The target is a ricin-type beta-trefoil lectin protein from Pseudomonadota, or possibly one domain of it.

Target sequence: MEFVAGKKYKIVNRDSKRVLADSGGKLIVYDGPDQPDQYWFVLDFGAQGYRLMNAVHLGAVIADSGGNPIAYQGPDQPDQYWNIYLDGDGYILRCRPSGDALADVNGLRVSPASGGVQSNQHWLFV

The site spans strand residues G6 to K8, F41 to F45, Q48 and M53, together with loop residues V4, A5, A55, V56, L58, G59, Q73, D76 and Y81. The binder is a nanobody of 114 residues.

Starting design: QVQLQESGGGLVQAGGSLRLSCAASGSSISGYLVGWYRQAPGKQREFVAISYEERTGYAGSVKGRFTISRDNAKNTVYLQMNSLEPEDTAVYYCNVRTEVSQYWGQGTQVTVSA

Predicted structure:
């Protein structure tokens, strides 16, 4: 699936069915009612990769801060850019500097690139 | 198709101000995600400011100094840049993201001298 430039997406873990949300500045996975902070723009920067920007908290992007996934509103940094590619019916999101993959492992985390692709690293963009 | 033309760049002393304009043609930009990005020599393009509906967002390095706005009647996006620093030197690009595609202007050079 190609990302539509101006569309807002929910980003849903394929295994847990929980969605990414920027809850008051905290990046979480959430399984409750639909909320505006669960929607993200997929911003294509070509060779730099993608930024994932919250549609309510404009300027806040998903970042891998030293192995800790956060919603961050600050200076533009390399750890805010992701390679996003399809693996079967789900997308893998790998942070550009580390190669580590966003996962829901009983909570939001990044998983080491050395471990290969795991089922809980698959995300649906809806 | 949307075509974008930036203007308002130039040479300015540190601490000064510039207002960039981005005129859109071919389609209305009302309701779409619009933004400003910049690329300094030897660096990758980076986010500056974004506007969607009634909301705005800024890169941390420009927050409080730069203001994005739009005039839908003129189909134009603006970037007011105040308290300019030499580190703001870059080519500034306007971007519009529609349900069909994203569109970029050709850029306008901003140079801030010490």
């Amino acid at each position: 699936m190609e990302f539509v430039a101006g569309k807002k997406y929910k980003i849903v873990n394929r295994d847990s069915k929980r969605v990414l949300a920027d809850s008051g500045g905290k990046l979480i996975v959430y399984d409750g009612p639909d909320q505006p902070d669960q929607y993200w723009f997929v911003l294509d920067f070509g060779a730099q990769g993608y930024r994932l920007m919250n549609a309510v908290h404009l300027g806040a992007v998903i970042a891998d801060s030293g192995g800790n996934p956060i919603a961050y509103q600050g200076p533009d940094q390399p750890d805010q850019y992701w390679n996003i590619y399809l693996d079967g019916d789900g997308y893998i999101l790998r942070c550009r500097p580390s190669g580590d993959a966003l996962a829901d492992v009983n909570g939001l985390r990044v998983s080491p690139a050395s471990g290969g692709v795991q089922s809980n690293q698959h995300w649906l963009f809806v | 198709q949307v075509q974008l033309q930036e203007s308002g760049g130039g040479l300015v002393q540190a601490g000064g101000s510039l207002r960039l304009s981005c005129a859109a043609s071919g389609s209305s930009i009302s309701g779409y995600l619009v933004g400003w990005y910049r690329q300094a020599p030897g660096k990758q393009r980076e986010f500056v400011a974004i506007s969607y509906e009634e909301r705005t967002g800024y890169a941390g390095s420009v927050k409080g100094r730069f203001t994005i706005s739009r005039d839908n009647a003129k189909n134009t996006v603006y970037l007011q840049m105040n308290s300019l620093e030499p580190e703001d030197t870059a080519v500034y690009y306007c971007n519009v993201r529609t349900e069909v595609s994203q569109y970029w202007g050709q850029g306008t050079q901003v140079t801030v001298s010490a």

Numbering runs sequentially along each chain, not by an antibody scheme. All structures and outcomes here are computed, and none is measured in the lab. Each trial mutates the best design so far, called the reference, and is compared with it. Mutations are always in the binder, and target residues are identified as such.

## Trial 1: CDR2

What happens when the starting design takes G57V+A59L?

Result: The variant is expected to be a much weaker binder, and the start remains the reference. G57 originally grazes target L58 and G59, while A59 has no steady contact. The variant has no reliable pose, so its contacts are unknown. Glycine needs little room and permits unusual backbone angles, and valine may suit neither condition.

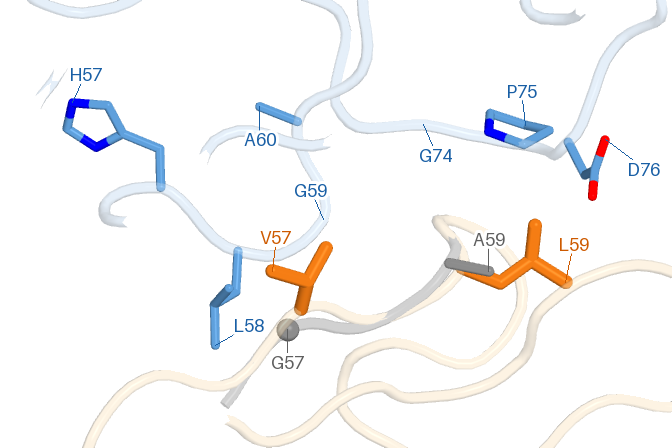
G57V+A59L overlaid on the reference pose near target L58, G59 and G74, with old side chains gray, new ones orange and target residues blue. Each close-up shows one of several predicted models, with close polar atoms joined by dashes; some don't hold up in repeat predictions, and the text doesn't count them.

## Trial 2: CDR2 and CDR3

How does I50V+G57M+S101G fare?

Result: The modelled interface deteriorates sharply, and the mutations are dropped. In the reference, I50 rests against target M53 and L58, and S101 brushes target A5. The variant cannot be placed with confidence. Replacing G57 is the feature shared with trial 1, which makes it a suspect without proving it responsible.

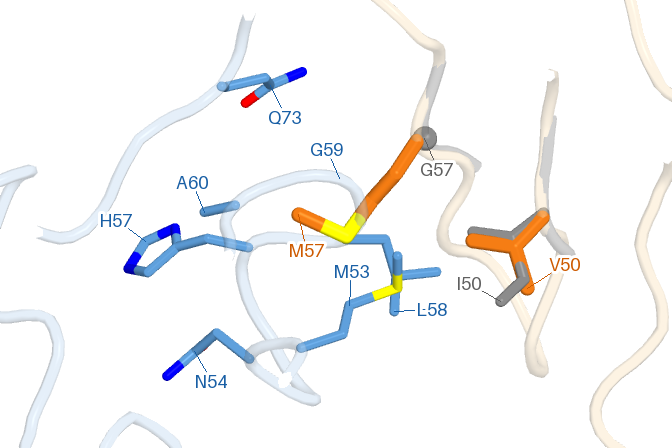
G57M and I50V overlaid on the reference pose, beside target M53, L58 and G59.

## Trial 3: CDR2 and CDR3

What follows from Y52H+R55E+Y58M+E99S?

Result: This set is expected to reduce affinity and is not kept. Y52 lies against target K8 and F41, but histidine retains only F41. R55 covers target V56 and L58, but glutamate retains only L58. Positions 58 and 99 touch lightly before and after. The shorter side chains at 52 and 55 plausibly leave part of the site uncovered.

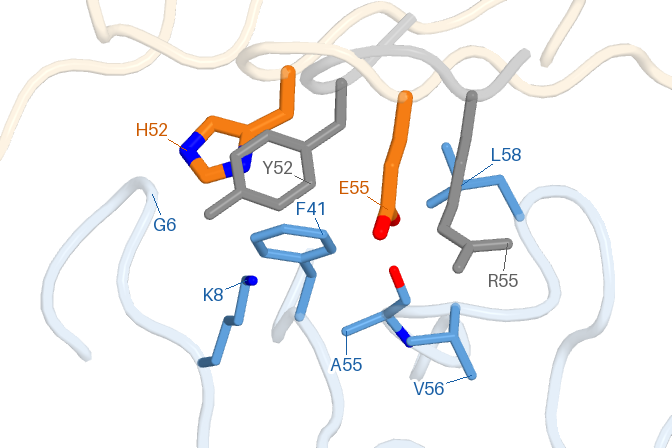
Y52H and R55E with target K8, F41, V56 and L58.

## Trial 4: CDR2

What does I50V+Y58F do?

Result: The pair is expected to enhance affinity and becomes the reference. Valine keeps isoleucine's contacts with target M53 and L58, while phenylalanine gives up tyrosine's faint touch on target Q73. Elsewhere, binder Y52 gains a hydrogen bond to target K8, and binder E46 no longer sits close to the like charge of target D76. These indirect changes may explain the gain, though neither mutation can be credited alone.

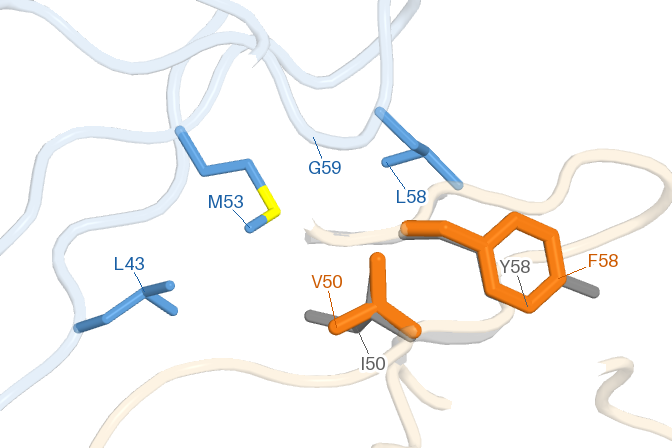
I50V and Y58F with target M53, L58 and G59.

## Trial 5: All three CDRs

Where does L33I+V50I+R97Y+S101D lead?

Result: A large reduction in affinity is expected, so the reference stands. The mutated positions keep their partners: 33 meets target F41, 50 meets target M53 and L58, and 101 skims target A5. Y97 preserves arginine's contacts with target A5 and L43 and adds a hydrogen bond to the backbone of target D44. However, binder Y52 loses all contact with target K8, and binder G60 loses a backbone hydrogen bond to target G74. A new bond at one position may not repay losses elsewhere.

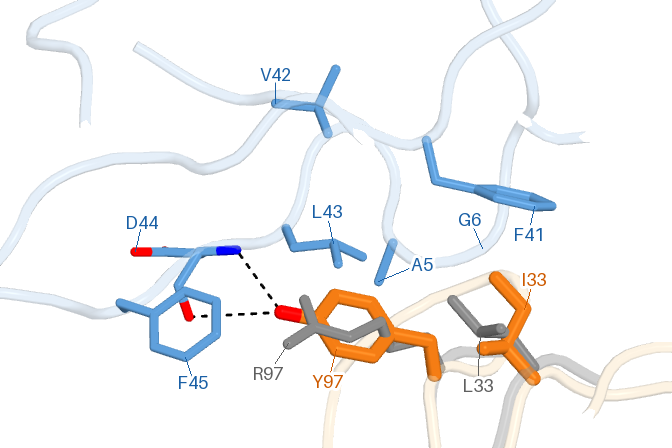
R97Y and L33I with target A5, F41, L43 and D44.

## Trial 6: All three CDRs

What is the effect of L33V+G57L+T98R+S101M?

Result: The modelled interface deteriorates severely, and nothing is carried forward. In the reference, L33 contacts target F41, T98 forms a backbone hydrogen bond with target G6, and G57 and S101 barely reach the target. No dependable pose shows what replaces these contacts. Crowding by the three larger side chains is one possibility.

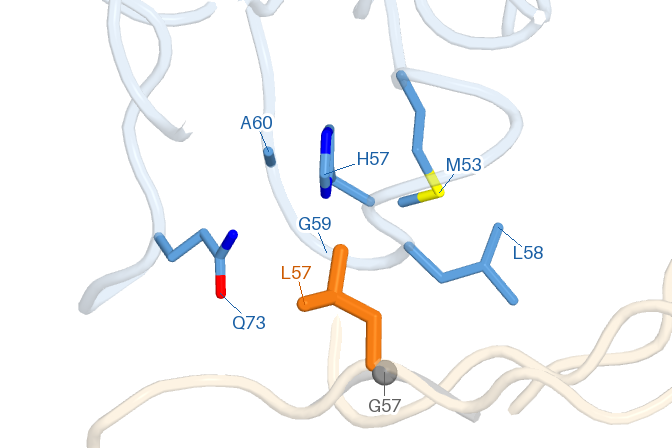
G57L overlaid on the reference pose, near target M53, L58 and G59.

## Trial 7: CDR3

How does the binder respond to T98H+E99D+V100E+S101G?

Result: The modelled interface improves, and this variant is the new reference. H98 keeps the backbone hydrogen bond to target G6. D99 extends glutamate's light touch on target V4 to G6 and K7, whose positive charge may suit a more acidic loop. Position 100 still has no steady partner, and 101 still skims target A5.

Binder R97 gains a hydrogen bond to the backbone of target D44, and binder W104 now meets target F45, although the bond from binder G60 to target G74 goes. The loop may be settling into a better fit as a whole.

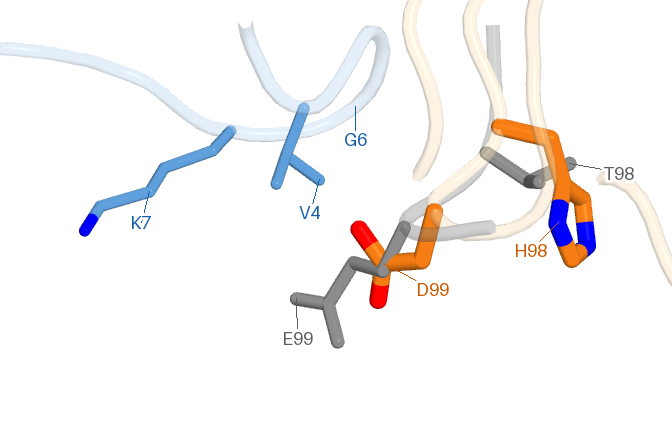
T98H and E99D with target V4, G6 and K7.

## Trial 8: CDR2 and CDR3

What should we expect from V50I+R55F+H98T+D99E?

Result: This is expected to be a far weaker binder and is set aside. No trustworthy pose emerges. Three of the mutations restore starting residues, leaving R55F as the only unfamiliar one. Arginine's flexible chain lies along target V56 and L58, where a rigid ring may fit poorly, but the reversions could also contribute.

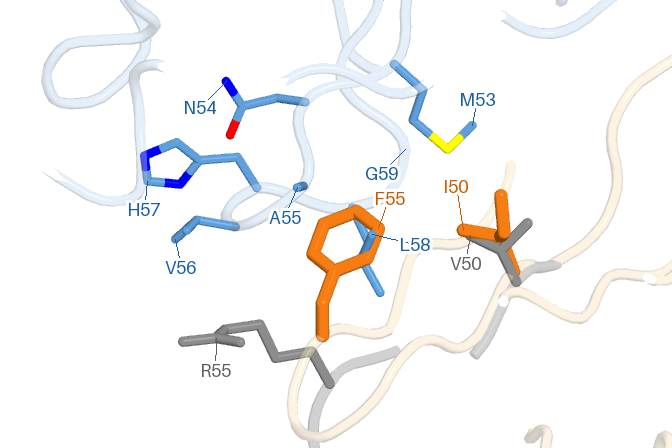
R55F and V50I overlaid on the reference pose, with target M53, V56 and L58.

## Trial 9: CDR2 and CDR3

What comes of G57N+F58L+A59V+G101L?

Result: These mutations are expected to reduce affinity greatly, leaving the reference unchanged. The original residues make at most glancing contacts: G57 with target L58 and G59, A59 with target G74, and G101 with target A5. Yet the variant has no convincing pose. Lost contacts explain little here, and the two glycines may matter more for loop shape or clearance.

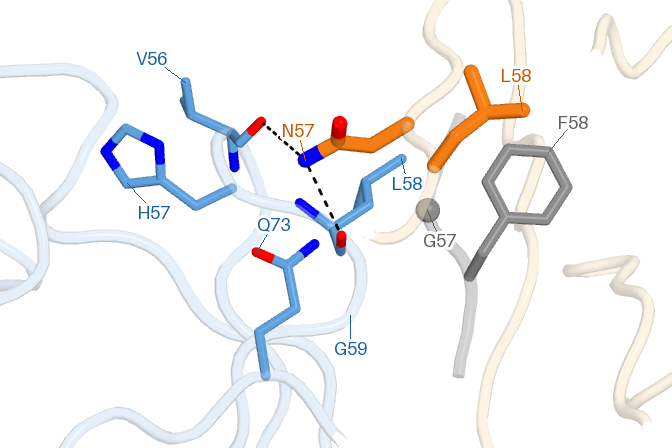
G57N and F58L near target L58, G59 and Q73.

## Trial 10: All three CDRs

How does Y32T+Y52K+R97N+D99N compare?

Result: The modelled interface deteriorates markedly, and the set is discarded. Y52 hydrogen-bonds to target K8 and lies against K8, F41 and L58, whereas lysine keeps only F41 and may be repelled by K8. N97 reduces arginine's hold on target A5, L43 and D44 to faint touches, and binder H98 loses its backbone bond to target G6. T32 drops a slight contact with G6, while position 99 remains lightly engaged. Both CDR2 and CDR3 appear to loosen.

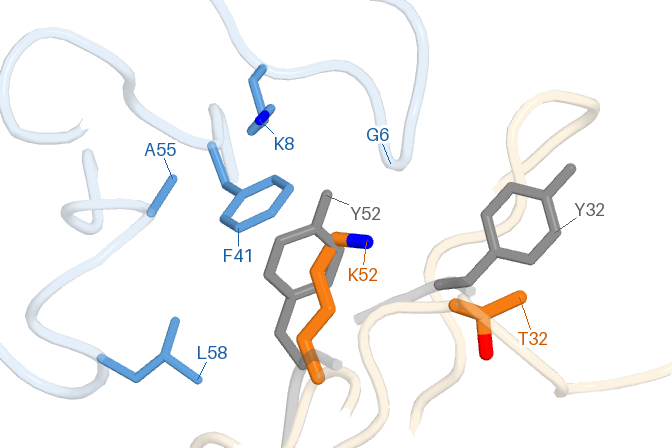
Y52K and Y32T with target G6, K8, F41 and L58.

## Trial 11: CDR2 and CDR3

What does V50L+F58Y+H98T bring?

Result: Predicted affinity is essentially unchanged, so the reference stays. L50 keeps target M53 and L58, and T98 keeps the backbone bond to target G6. Y58 adds a backbone hydrogen bond to target Q73, and binder L33 reaches target M53. In the framework, Y37 leaves target F45, and Q44 and R45 leave target Q48. The gains and losses seem to cancel.

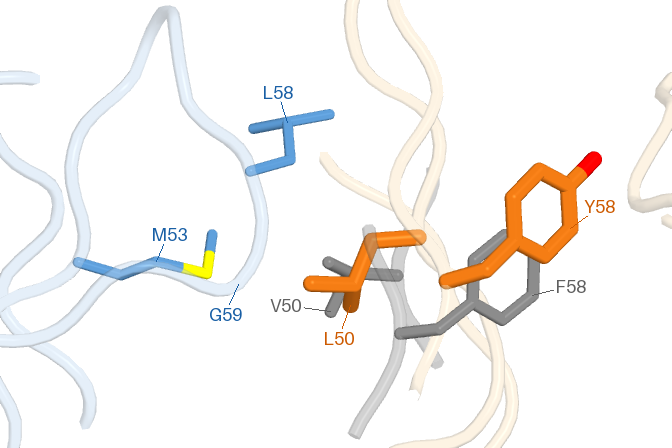
V50L and F58Y with target M53, L58 and G59.

## Trial 12: CDR2 and CDR3

What happens with S51I+Y52I+G101I+Q102Y?

Result: A much weaker binder is expected, and the mutations are not retained. The variant has no well-defined pose. S51 and G101 only brush the target in the reference, but Y52 hydrogen-bonds to target K8, and Q102 to the backbone of target D44. Isoleucine's side chain cannot form such a bond, and tyrosine has a different reach from glutamine, so both links may be lost.

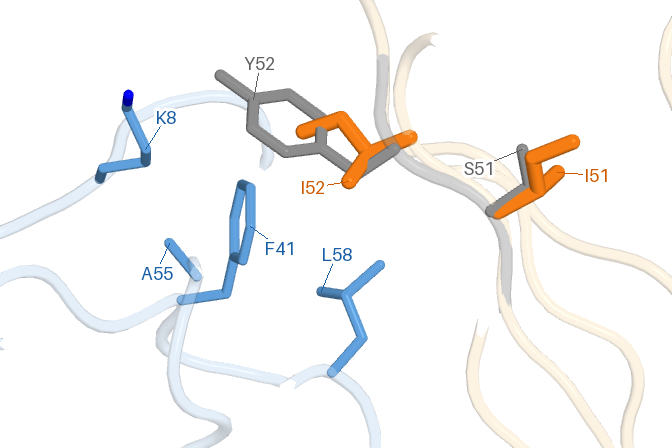
Y52I and S51I overlaid on the reference pose, with target K8, F41 and L58.

## Trial 13: CDR2 and CDR3

What is the outcome of V50L+R97N+H98T?

Result: The variant is expected to be a stronger binder and takes over as the reference. L50 holds target M53 and L58, and binder L33 again reaches M53. N97 trades arginine's contacts with target A5, L43 and D44 for one with G6, while T98 loses the backbone bond to G6. Binder D99 now settles against target K7, and binder Q102 forms a backbone hydrogen bond with target A5. Framework R45 loses its bond to target Q48, and F47 its contacts with target M53 and D76.

The smaller residue at 97 may let CDR3 reseat itself. Context matters, though: R97N also appears in trial 10, and the other two mutations in trial 11, without a gain in either.

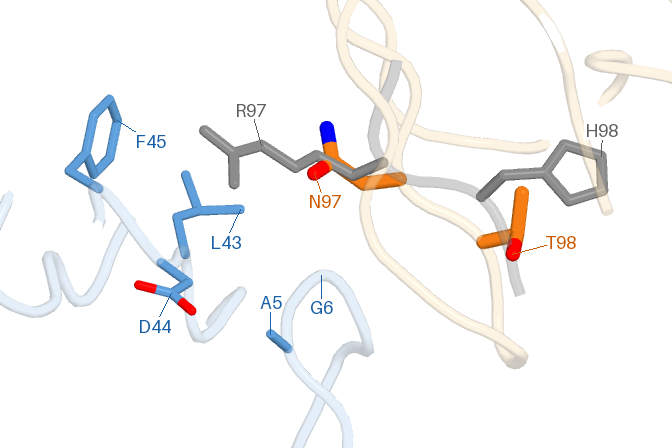
R97N and H98T with target A5, G6, L43 and D44.

## Trial 14: CDR1 and CDR2

How does L33F+L50E+T56I+G57D turn out?

Result: The modelled interface deteriorates drastically, and the reference is retained. L33 and L50 normally cover the hydrophobic patch of target F41, M53 and L58, which T56 and G57 only skirt. With no credible pose, we can only infer that glutamate is costly to bury there, that phenylalanine crowds the patch, or that the glycine is missed.

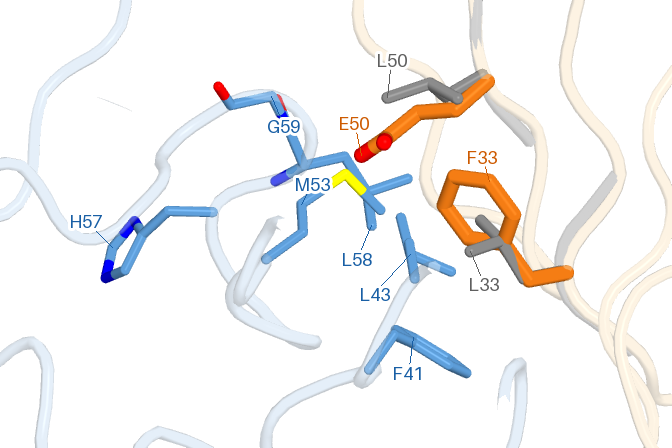
L33F and L50E overlaid on the reference pose, with target F41, M53 and L58.

## Trial 15: CDR1 and CDR2

What follows from L33V+Y52S+T56I+F58H?

Result: The set is expected to reduce affinity sharply and is dropped. V33 keeps target F41 but loses M53. S52 gives up target K8 and F41 and merely grazes L58, as position 56 does before and after. H58 lacks the backbone bond that F58 now makes to target Q73. The pose shifts, and CDR3 loses contacts with target A5, G6 and K7. Shrinking two central side chains probably undermines the wider fit.

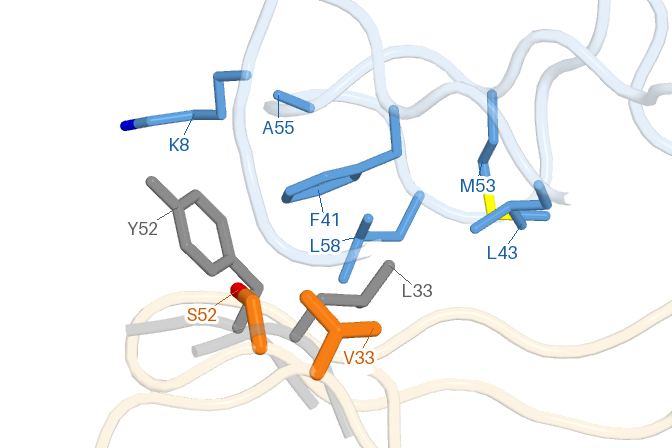
L33V and Y52S with target K8, F41, M53 and L58.

## Trial 16: CDR2

What does L50W+T56V do?

Result: This pair is expected to be a weaker binder and is not adopted. W50 adds target L43 to leucine's partners, M53 and L58, while V56 still only brushes L58. The framework rearranges: Y37 swaps target F45 for a hydrogen bond to target R51, and R45 engages target F45 and Q48. Meanwhile, binder Y52 loses its bond to target K8, and binder N97 leaves target G6. The large ring may gain contact by displacing its neighbors.

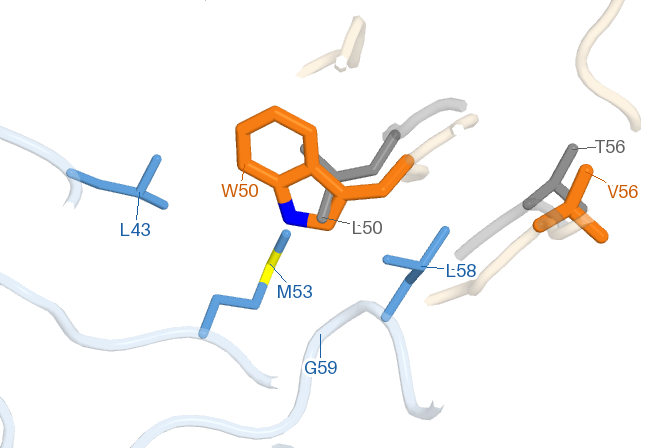
L50W and T56V with target L43, M53 and L58.

## The final design

The best design overall comes from trial 13. It differs from the start by I50L+Y58F+R97N+E99D+V100E+S101G, has a confidently modelled interface, and is expected to be a much stronger binder.

Final design: QVQLQESGGGLVQAGGSLRLSCAASGSSISGYLVGWYRQAPGKQREFVALSYEERTGFAGSVKGRFTISRDNAKNTVYLQMNSLEPEDTAVYYCNVNTDEGQYWGQGTQVTVSA

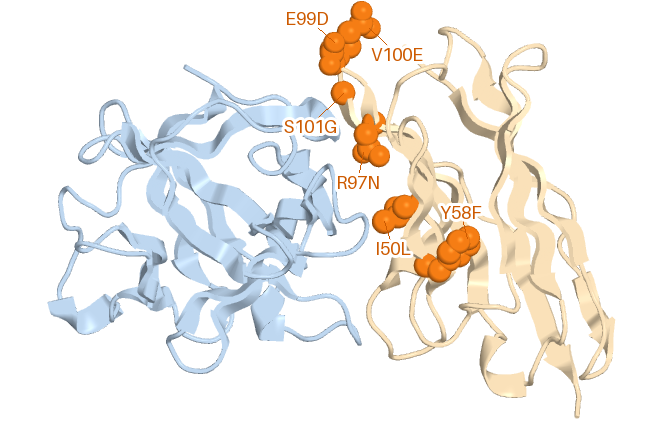
The final complex, with the target pale blue, the binder pale orange, and side chains that differ from the start as orange spheres.

## What this target wants

The predictions favor medium-sized aliphatic side chains over target F41, M53 and L58: leucine at binder position 33, and leucine or valine at 50. They also favor Y52, whose ring covers the patch while it hydrogen-bonds to target K8, and the long side chain of R55 along target V56 and L58.

In CDR3, the favored arrangement puts a small polar N97 against target G6, an acidic D99 beside target K7, and Q102 within hydrogen-bonding reach of the backbones of target A5 and D44. Around the edge, binder Y37 and W104 meet target F45, Q44 meets target Q48, F47 meets target G59, and F58 bonds to target Q73.

The predictions disfavor a charge or a very large ring at 50, and every variant that replaces L33, Y52, R55 or G57 fares worse. G57 deserves care despite its slight contact, since no variant lacking it has a reliable pose. Because the mutations always come in groups, these preferences are inferences about combinations, and none is established for a single residue.